# Tuning a nanobody against a winged helix-turn-helix regulator

A largely helical surface that mixes leucines and aromatic rings with charges of both signs poses a chemical problem: a binder must cover the nonpolar parts without stranding polar groups away from water. Here that surface belongs to a winged helix-turn-helix transcriptional regulator from Pseudomonadota.

Target sequence, possibly one domain of the protein: MASETRLAILRMLAKPGERFAGQWSADPGETGVCMTLIAEALGVSQPTTSRHLDLLRQAGFLTVRRHHKWSYCKRDEAAIADYLTWLAAELGQ

Starting nanobody: QLQLVESGGGLVQAGGSMRLSCAASRNIKYYFVGWHRQAPGKQRELVAKINRKETDYADSVKGRFTISRDNTKNTVYLQMNSLKVEDTAVYYCAASNILLLNYYWGQGTQVTVSS

The predicted pose of the binder on its target:
């Protein structure tokens, strides 16, 4: 459940220019996706979304950028690729 | 699969210092690692946690305890200074991966602070 939500966040941020093309406040690919839109896409409260995003940031999978008064989230693609390599090793691949 | 082994516990006088170690059997680069403690008759509580770079502490230990990690040795440490009798507890190392729902505990190490 909790990890499913965090995986869903990573999936929805994979192609932000397509998935969040309607974001008017900043370019979703360049600046990132606003926390409010992520919460709407998940169908959960903003505080709950914020906790998931912070865990992903602490793990190194997201960067969070303040732009004006809003927080924008981007995937760290290098970190995600490194995690997949680590996971393969843990699984004996 | 991941095994955690705590060491470094024992008897210490109040005001003293002690360093706990948590050795992991595998690479813990992507694990959040925490130290928890359970005093007799009380619930287990989080004392300190560390991810790749950030640390967080319970209010009761801030300024006295320091968590750190050495990924080359797959080991996490808890440096405990200015120990108080109320720090007496069994200390447990726990590790979790936020994407895999894996959660592992060590066996615990006793810390006893005498006055």
């Amino acid at each position: 459940m909790a990890s499913e939500t965090r995986l869903a966040i990573l999936r929805m941020l994979a192609k932000p220019g397509e998935r969040f093309a309607g974001q008017w406040s900043a370019d979703p690919g360049e600046t990132g996706v606003c926390m409010t839109l992520i919460a709407e896409a998940l169908g959960v409260s903003q505080p709950t979304t914020s906790r998931h995003l912070d865990l992903l940031r602490q793990a190194g999978f997201l960067t969070v950028r303040r732009h004006h008064k809003w927080s924008y989230c981007k995937r760290d693609e290098a970190a995600i690729a490194d995690y997949l390599t680590w996971l393969a090793a843990e699984l004996g691949q | 699969q991941l095994q955690l082994v705590e060491s470094g516990g024992g008897l210490v006088q109040a005001g003293g210092s002690m360093r706990l170690s948590c050795a992991a059997s595998r690479n813990i680069k992507y694990y959040f690692v925490g130290w928890h403690r359970q005093a007799p008759g009380k619930q287990r509580e989080l004392v300190a946690k560390i991810n790749r770079k950030e640390t967080d502490y319970a209010d009761s230990v801030k300024g006295r305890f320091t968590i750190s990690r050495d990924n080359t040795k797959n080991t996490v440490y808890l440096q405990m200074n200015s120990l108080k009798v109320e720090d007496t507890a069994v200390y447990y190392c726990a590790a979790s991966n936020i994407l895999l729902l894996n959660y592992y505990w060590g066996q615990g190490t006793q810390v006893t602070v005498s006055s």

All structures and binding effects described here come from computation, not from laboratory measurement. Numbering runs sequentially along each chain rather than following an antibody scheme, and CDR1 to CDR3 are the nanobody's binding loops. Each candidate is made from, and compared with, the reference: the best design so far.

## L101D

The starting nanobody cannot be placed reliably on the target, so its CDR3 residue L101 has no assignable partners. What does aspartate do here?

Prediction: The candidate is predicted to bind far more tightly and becomes the reference. D101 forms a salt bridge with target R6, rests against A2 and S3, and hydrogen-bonds to their backbones and the S3 side chain. A carboxylate suits the exposed backbone amides at the start of a helix, which probably helps anchor the loop.

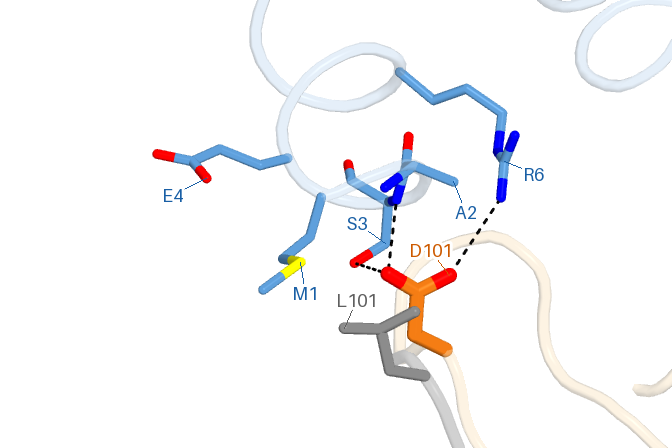
L101D near target M1, A2, S3, E4 and R6, with the old side chain gray, the new one orange and target residues blue. The close-ups each come from a single predicted structure, whose polar contacts are dashed; the text counts only contacts that most of the models share.

## N97W

Binder N97, in CDR3, only grazes target Y83 and W86. What follows when it becomes tryptophan?

Prediction: Affinity is expected to fall sharply. No dependable binding arrangement remains, perhaps because the large ring lacks room.

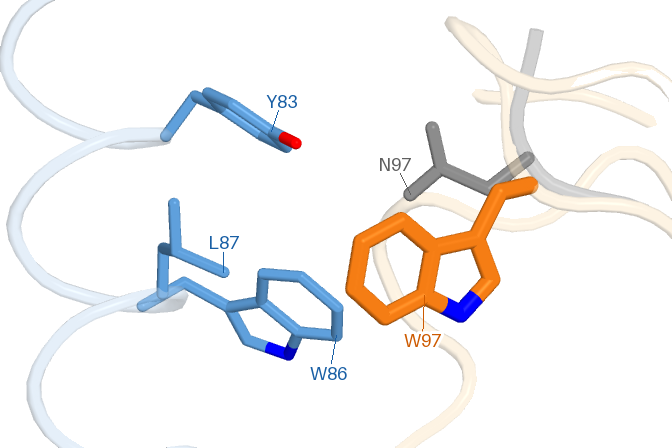
N97W beside target Y83, W86 and L87.

## K29Y and Y31T

In CDR1, K29 forms a salt bridge with target D82, and Y31 lies against target W86. How do tyrosine and threonine compare?

Prediction: The pair is predicted to destabilize the complex greatly. Neither new residue keeps a consistent contact, and binder Y30 loses its hydrogen bond to the target Y83 backbone. Binder K53 and E54 gain contact with target Q58, apparently too little to compensate.

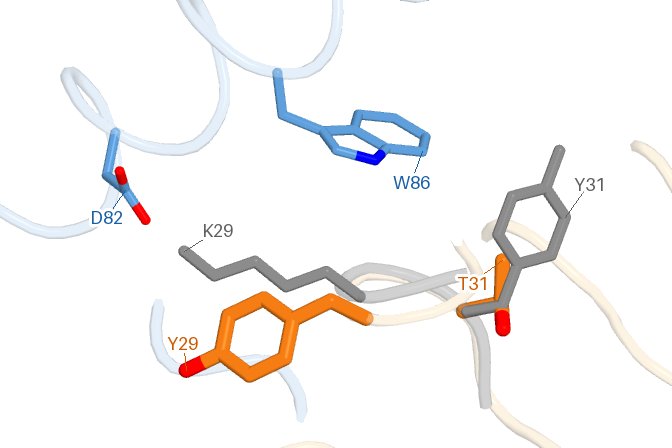
K29Y and Y31T with target D82 and W86.

## R26H and F32Y

Also in CDR1, R26 pairs with the charge of target E90, while F32 sits against target Q58 and A59. What if they become histidine and tyrosine?

Prediction: Much weaker binding is predicted, and the nanobody's placement becomes uncertain. Losing a positive charge or burying a hydroxyl could be responsible, but the effects cannot be separated.

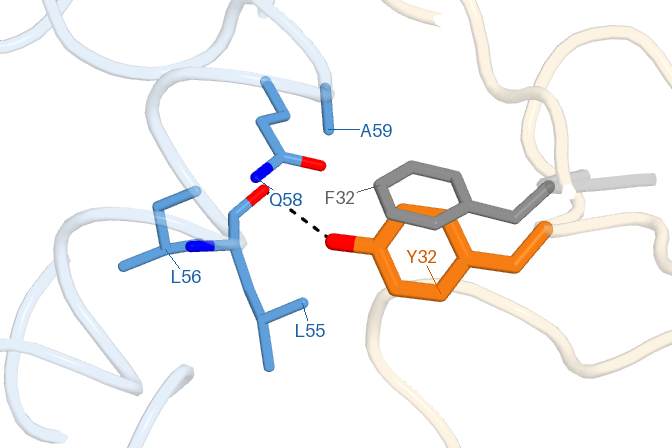
F32Y near target L55, L56, Q58 and A59.

## R26Y and N27D

Binder R26 bridges to target E90, and binder N27 touches target W86, hydrogen-bonding through both backbone and side chain. How do tyrosine and aspartate fare?

Prediction: These substitutions are expected to reduce affinity. Y26 touches E90 without a salt bridge, and D27 keeps its packing and backbone bond but loses the side-chain bond. A more negative loop plausibly suits the acidic E90 less well.

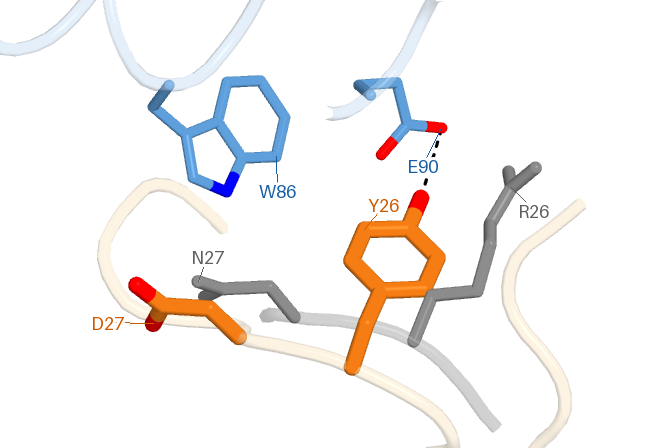
R26Y and N27D with target W86 and E90.

## E54Q

E54, in CDR2, makes a salt bridge with target R57. What happens when its charge is removed?

Prediction: Predicted affinity is essentially unchanged, and the reference keeps E54. Q54 hydrogen-bonds to R57 and touches target Q58, while binder K53 gains packing and a backbone bond with Q58. These contacts may offset the lost ion pair.

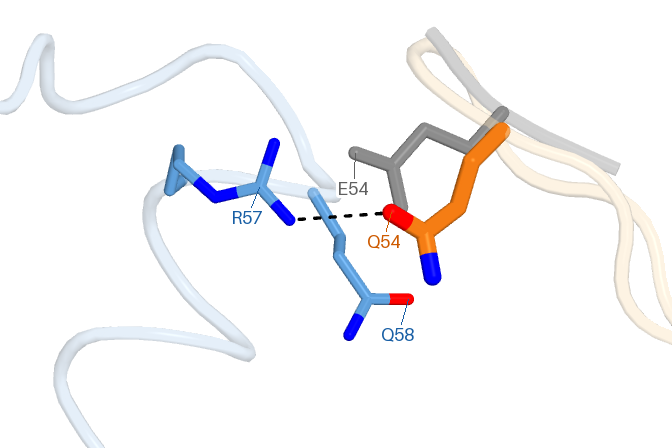
E54Q beside target R57 and Q58.

## K29R and N97F

Binder K29 pairs with target D82, and binder N97 brushes target Y83 and W86. What do arginine and phenylalanine bring?

Prediction: The candidate is predicted to bind far more weakly, with no reliable docking position. Arginine preserves the charge, and N97W behaves similarly, so suspicion falls on the ring at 97, though K29R is not tested alone.

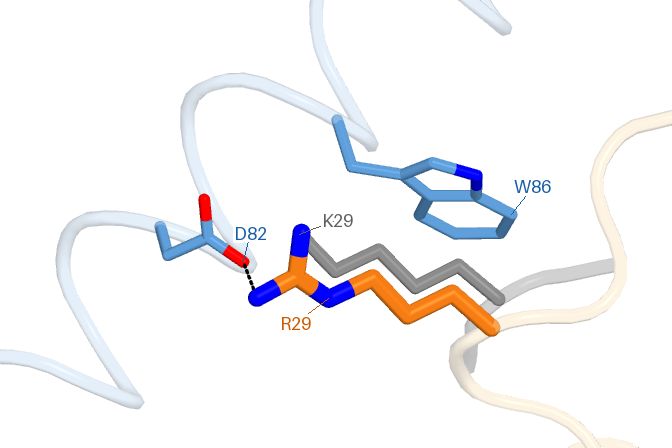
K29R near target D82 and W86.

## N27L

Binder N27 both touches and hydrogen-bonds to target W86. How does leucine, similar in size but nonpolar, compare?

Prediction: This substitution is predicted to destabilize the complex severely, leaving its geometry unresolved. Since aspartate also loses the side-chain hydrogen bond, the asparagine amide seems particularly suited here.

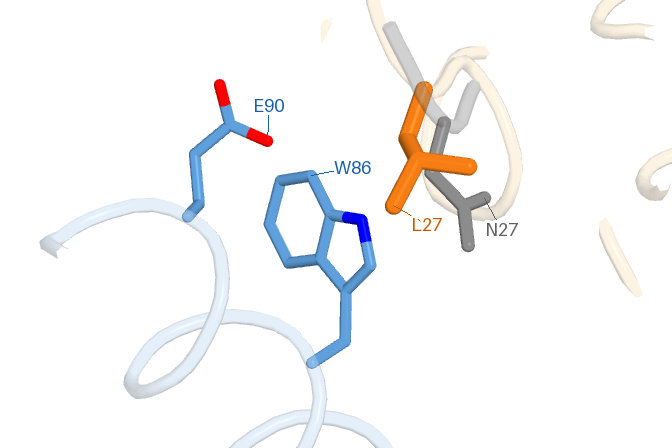
N27L with target W86 and E90.

## F32T and L99F

Binder F32 covers target Q58 and A59, while L99 in CDR3 nestles among target L7, L10, F61 and Y83. What comes of shrinking one and enlarging the other?

Prediction: Lower affinity is expected. F99 keeps the leucine's partners and adds target L56, but T32 makes no lasting contact. Binder I98 trades target L55 for F61, binder K53 gains contacts with target Q58, and binder D101 loses its salt bridge to target R6. Either lost coverage at 32 or a shifted CDR3 could explain the result.

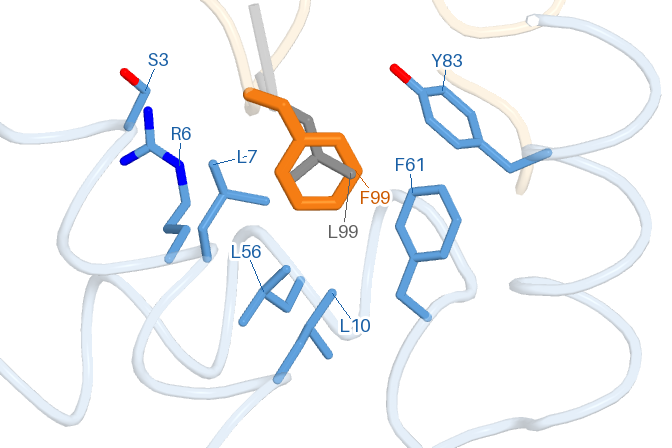
L99F among target S3, R6, L7, L10, L56, F61 and Y83.

## K29F

Binder K29 offers a positive charge to target D82. What does phenylalanine do in its place?

Prediction: The nanobody is predicted to bind more weakly. F29 finds no steady partner. Binder Y30 loses target F61 and moves a hydrogen bond from D82's side chain to its backbone, while binder K53 gains contact with target Q58. As with tyrosine here, a ring apparently cannot replace the ion pair.

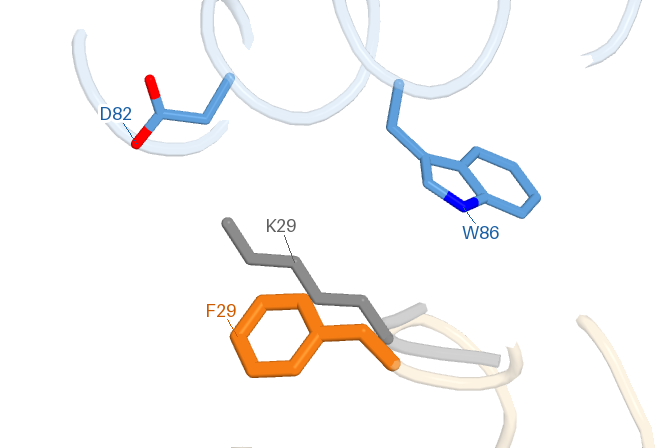
K29F beside target D82 and W86.

## I98R

In CDR3, I98 fits against target R6, L55, L56 and A59, and its backbone hydrogen-bonds to R6. What is the effect of arginine?

Prediction: It is expected to reduce affinity drastically, and no trustworthy complex emerges. A positive charge is probably unwelcome in a nonpolar patch beside another arginine.

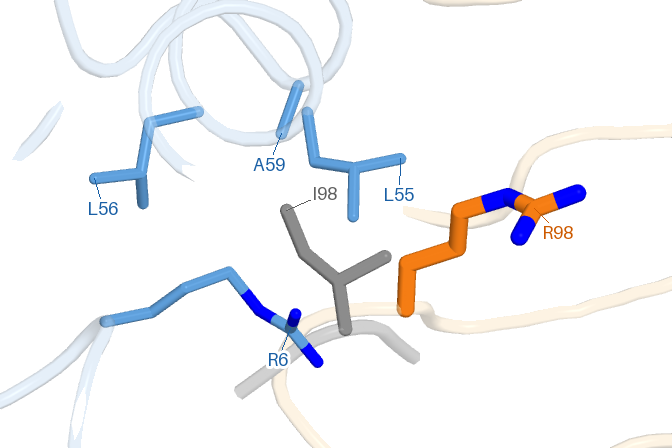
I98R among target R6, L55, L56 and A59.

## K53V

K53, in CDR2, leans on target G60. How does the shorter, branched valine fare?

Prediction: Valine is expected to enhance affinity, and this candidate becomes the reference. V53 rests against target Q58, and binder R52 gains a backbone-to-backbone hydrogen bond with that residue. Valine's preference for an extended backbone may help align the loop.

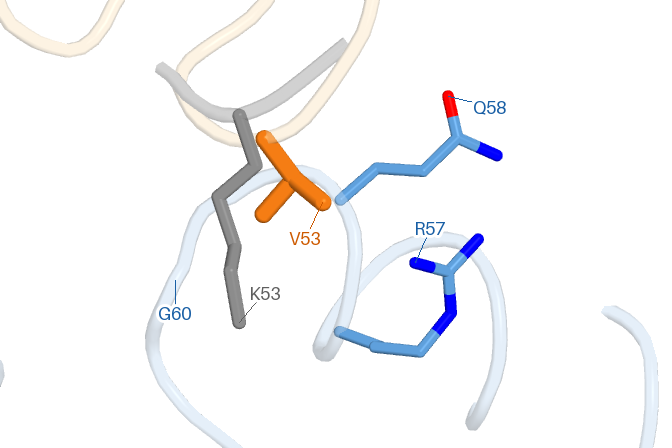
K53V near target R57, Q58 and G60.

## Y30F and N51T

Y30, in CDR1, contacts target F61, D82, Y83 and W86, hydrogen-bonding to D82 and the Y83 backbone. N51, in CDR2, touches and hydrogen-bonds to target Q58. What changes with phenylalanine and threonine?

Prediction: Together they are predicted to stabilize the complex, and both join the reference. F30 keeps the same neighbors without the hydrogen bonds. T51 stays against Q58 and bonds to its backbone, while binder K49 and V53 gain hydrogen bonds to Q58 too. The gain may come from this richer network or from no longer burying a hydroxyl; neither substitution is tested alone.

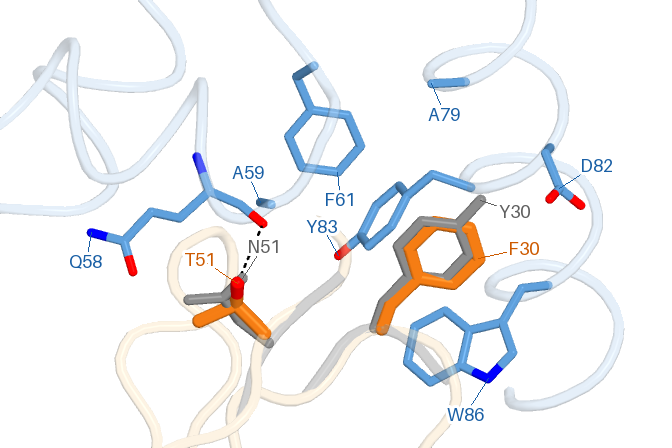
Y30F and N51T with target Q58, A59, F61, A79, D82, Y83 and W86.

## F32L and L100K

Binder F32 now spans target L55, Q58 and A59, while L100 in CDR3 skims target S3 and Y83. How do leucine and lysine perform?

Prediction: Weaker binding is predicted. L32 reaches only A59, K100 lightly touches target S3, Y83 and L87, and binder V53 loses its backbone bond to Q58. Reduced coverage at 32 is a plausible cause, although the lysine may contribute.

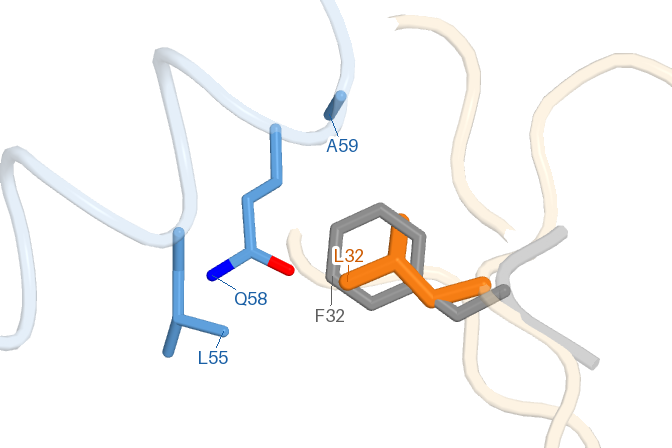
F32L beside target L55, Q58 and A59.

## T51I and E54D

Binder T51 touches target Q58 and bonds to its backbone, and binder E54 pairs with target R57. What results from isoleucine and aspartate?

Prediction: The pair is expected to reduce affinity greatly. D54 keeps the salt bridge, whereas I51 contacts target Q58 and A59 without a hydrogen bond. Q58 also loses its packing with binder F32 and its bond to binder K49, and binder R26 loses its bond to the target E90 backbone. Disruption around Q58 seems the likeliest cause, though the shorter acid may share the blame.

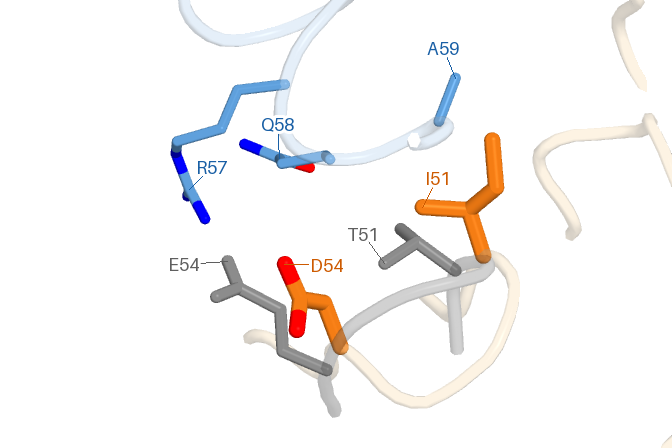
T51I and E54D near target R57, Q58 and A59.

## R52W

R52, in CDR2, shares a backbone hydrogen bond with target Q58, touches A59 and forms a salt bridge with D82. What does tryptophan change?

Prediction: A large destabilization of the complex is predicted. W52 retains the Q58 and A59 contacts but not the salt bridge, and binder N27 loses a hydrogen bond to target W86. The missing charge probably matters, and the added bulk may too.

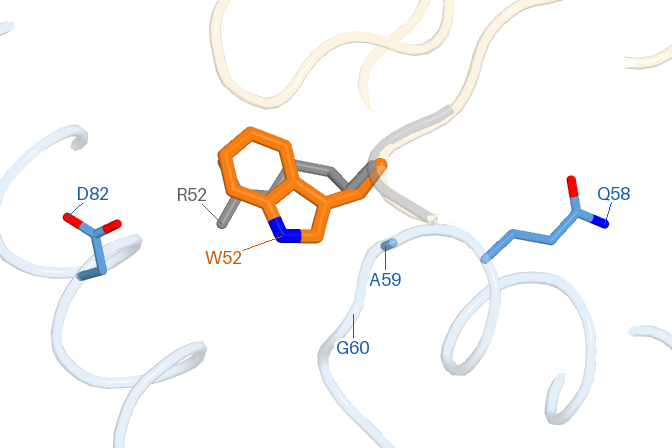
R52W with target Q58, A59, G60 and D82.

## The design with L101D, K53V, Y30F and N51T

The best design overall carries these four substitutions and is predicted to bind far more tightly than the start, with a confidently modelled interface.

Final sequence: QLQLVESGGGLVQAGGSMRLSCAASRNIKFYFVGWHRQAPGKQRELVAKITRVETDYADSVKGRFTISRDNTKNTVYLQMNSLKVEDTAVYYCAASNILLDNYYWGQGTQVTVSS

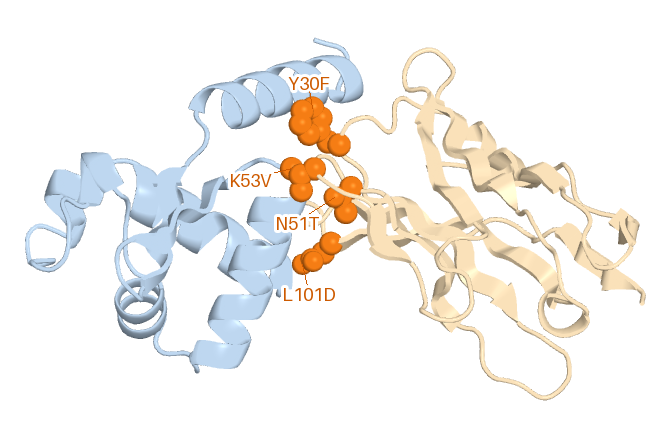
The whole final complex, with the target pale blue, the binder pale orange and side chains that differ from the start as orange spheres.

## What does this target want from a binder?

In CDR3, the predictions favor aspartate at 101, facing target S3 and R6, which gives the largest modelled gain. Beside it, aliphatic I98 and L99 cover the target's leucine-rich patch, and the small, polar N97 hydrogen-bonds to target Y83.

In CDR1, they favor aromatic rings at 30 to 32, asparagine at 27 against target W86, and positive R26 and K29 opposite target E90 and D82. In CDR2, they favor K49, T51, R52 and V53 hydrogen-bonding around target Q58, with R52 also pairing with D82. Binder position 54 accepts either glutamate or glutamine.

On the binder, the predictions argue against large rings at 97, arginine at 98, leucine at 27, and aromatic replacements for the charges at 29 and 52. They also disfavor replacing R26, Y31, F32, T51 or L99, although that evidence comes only from paired substitutions.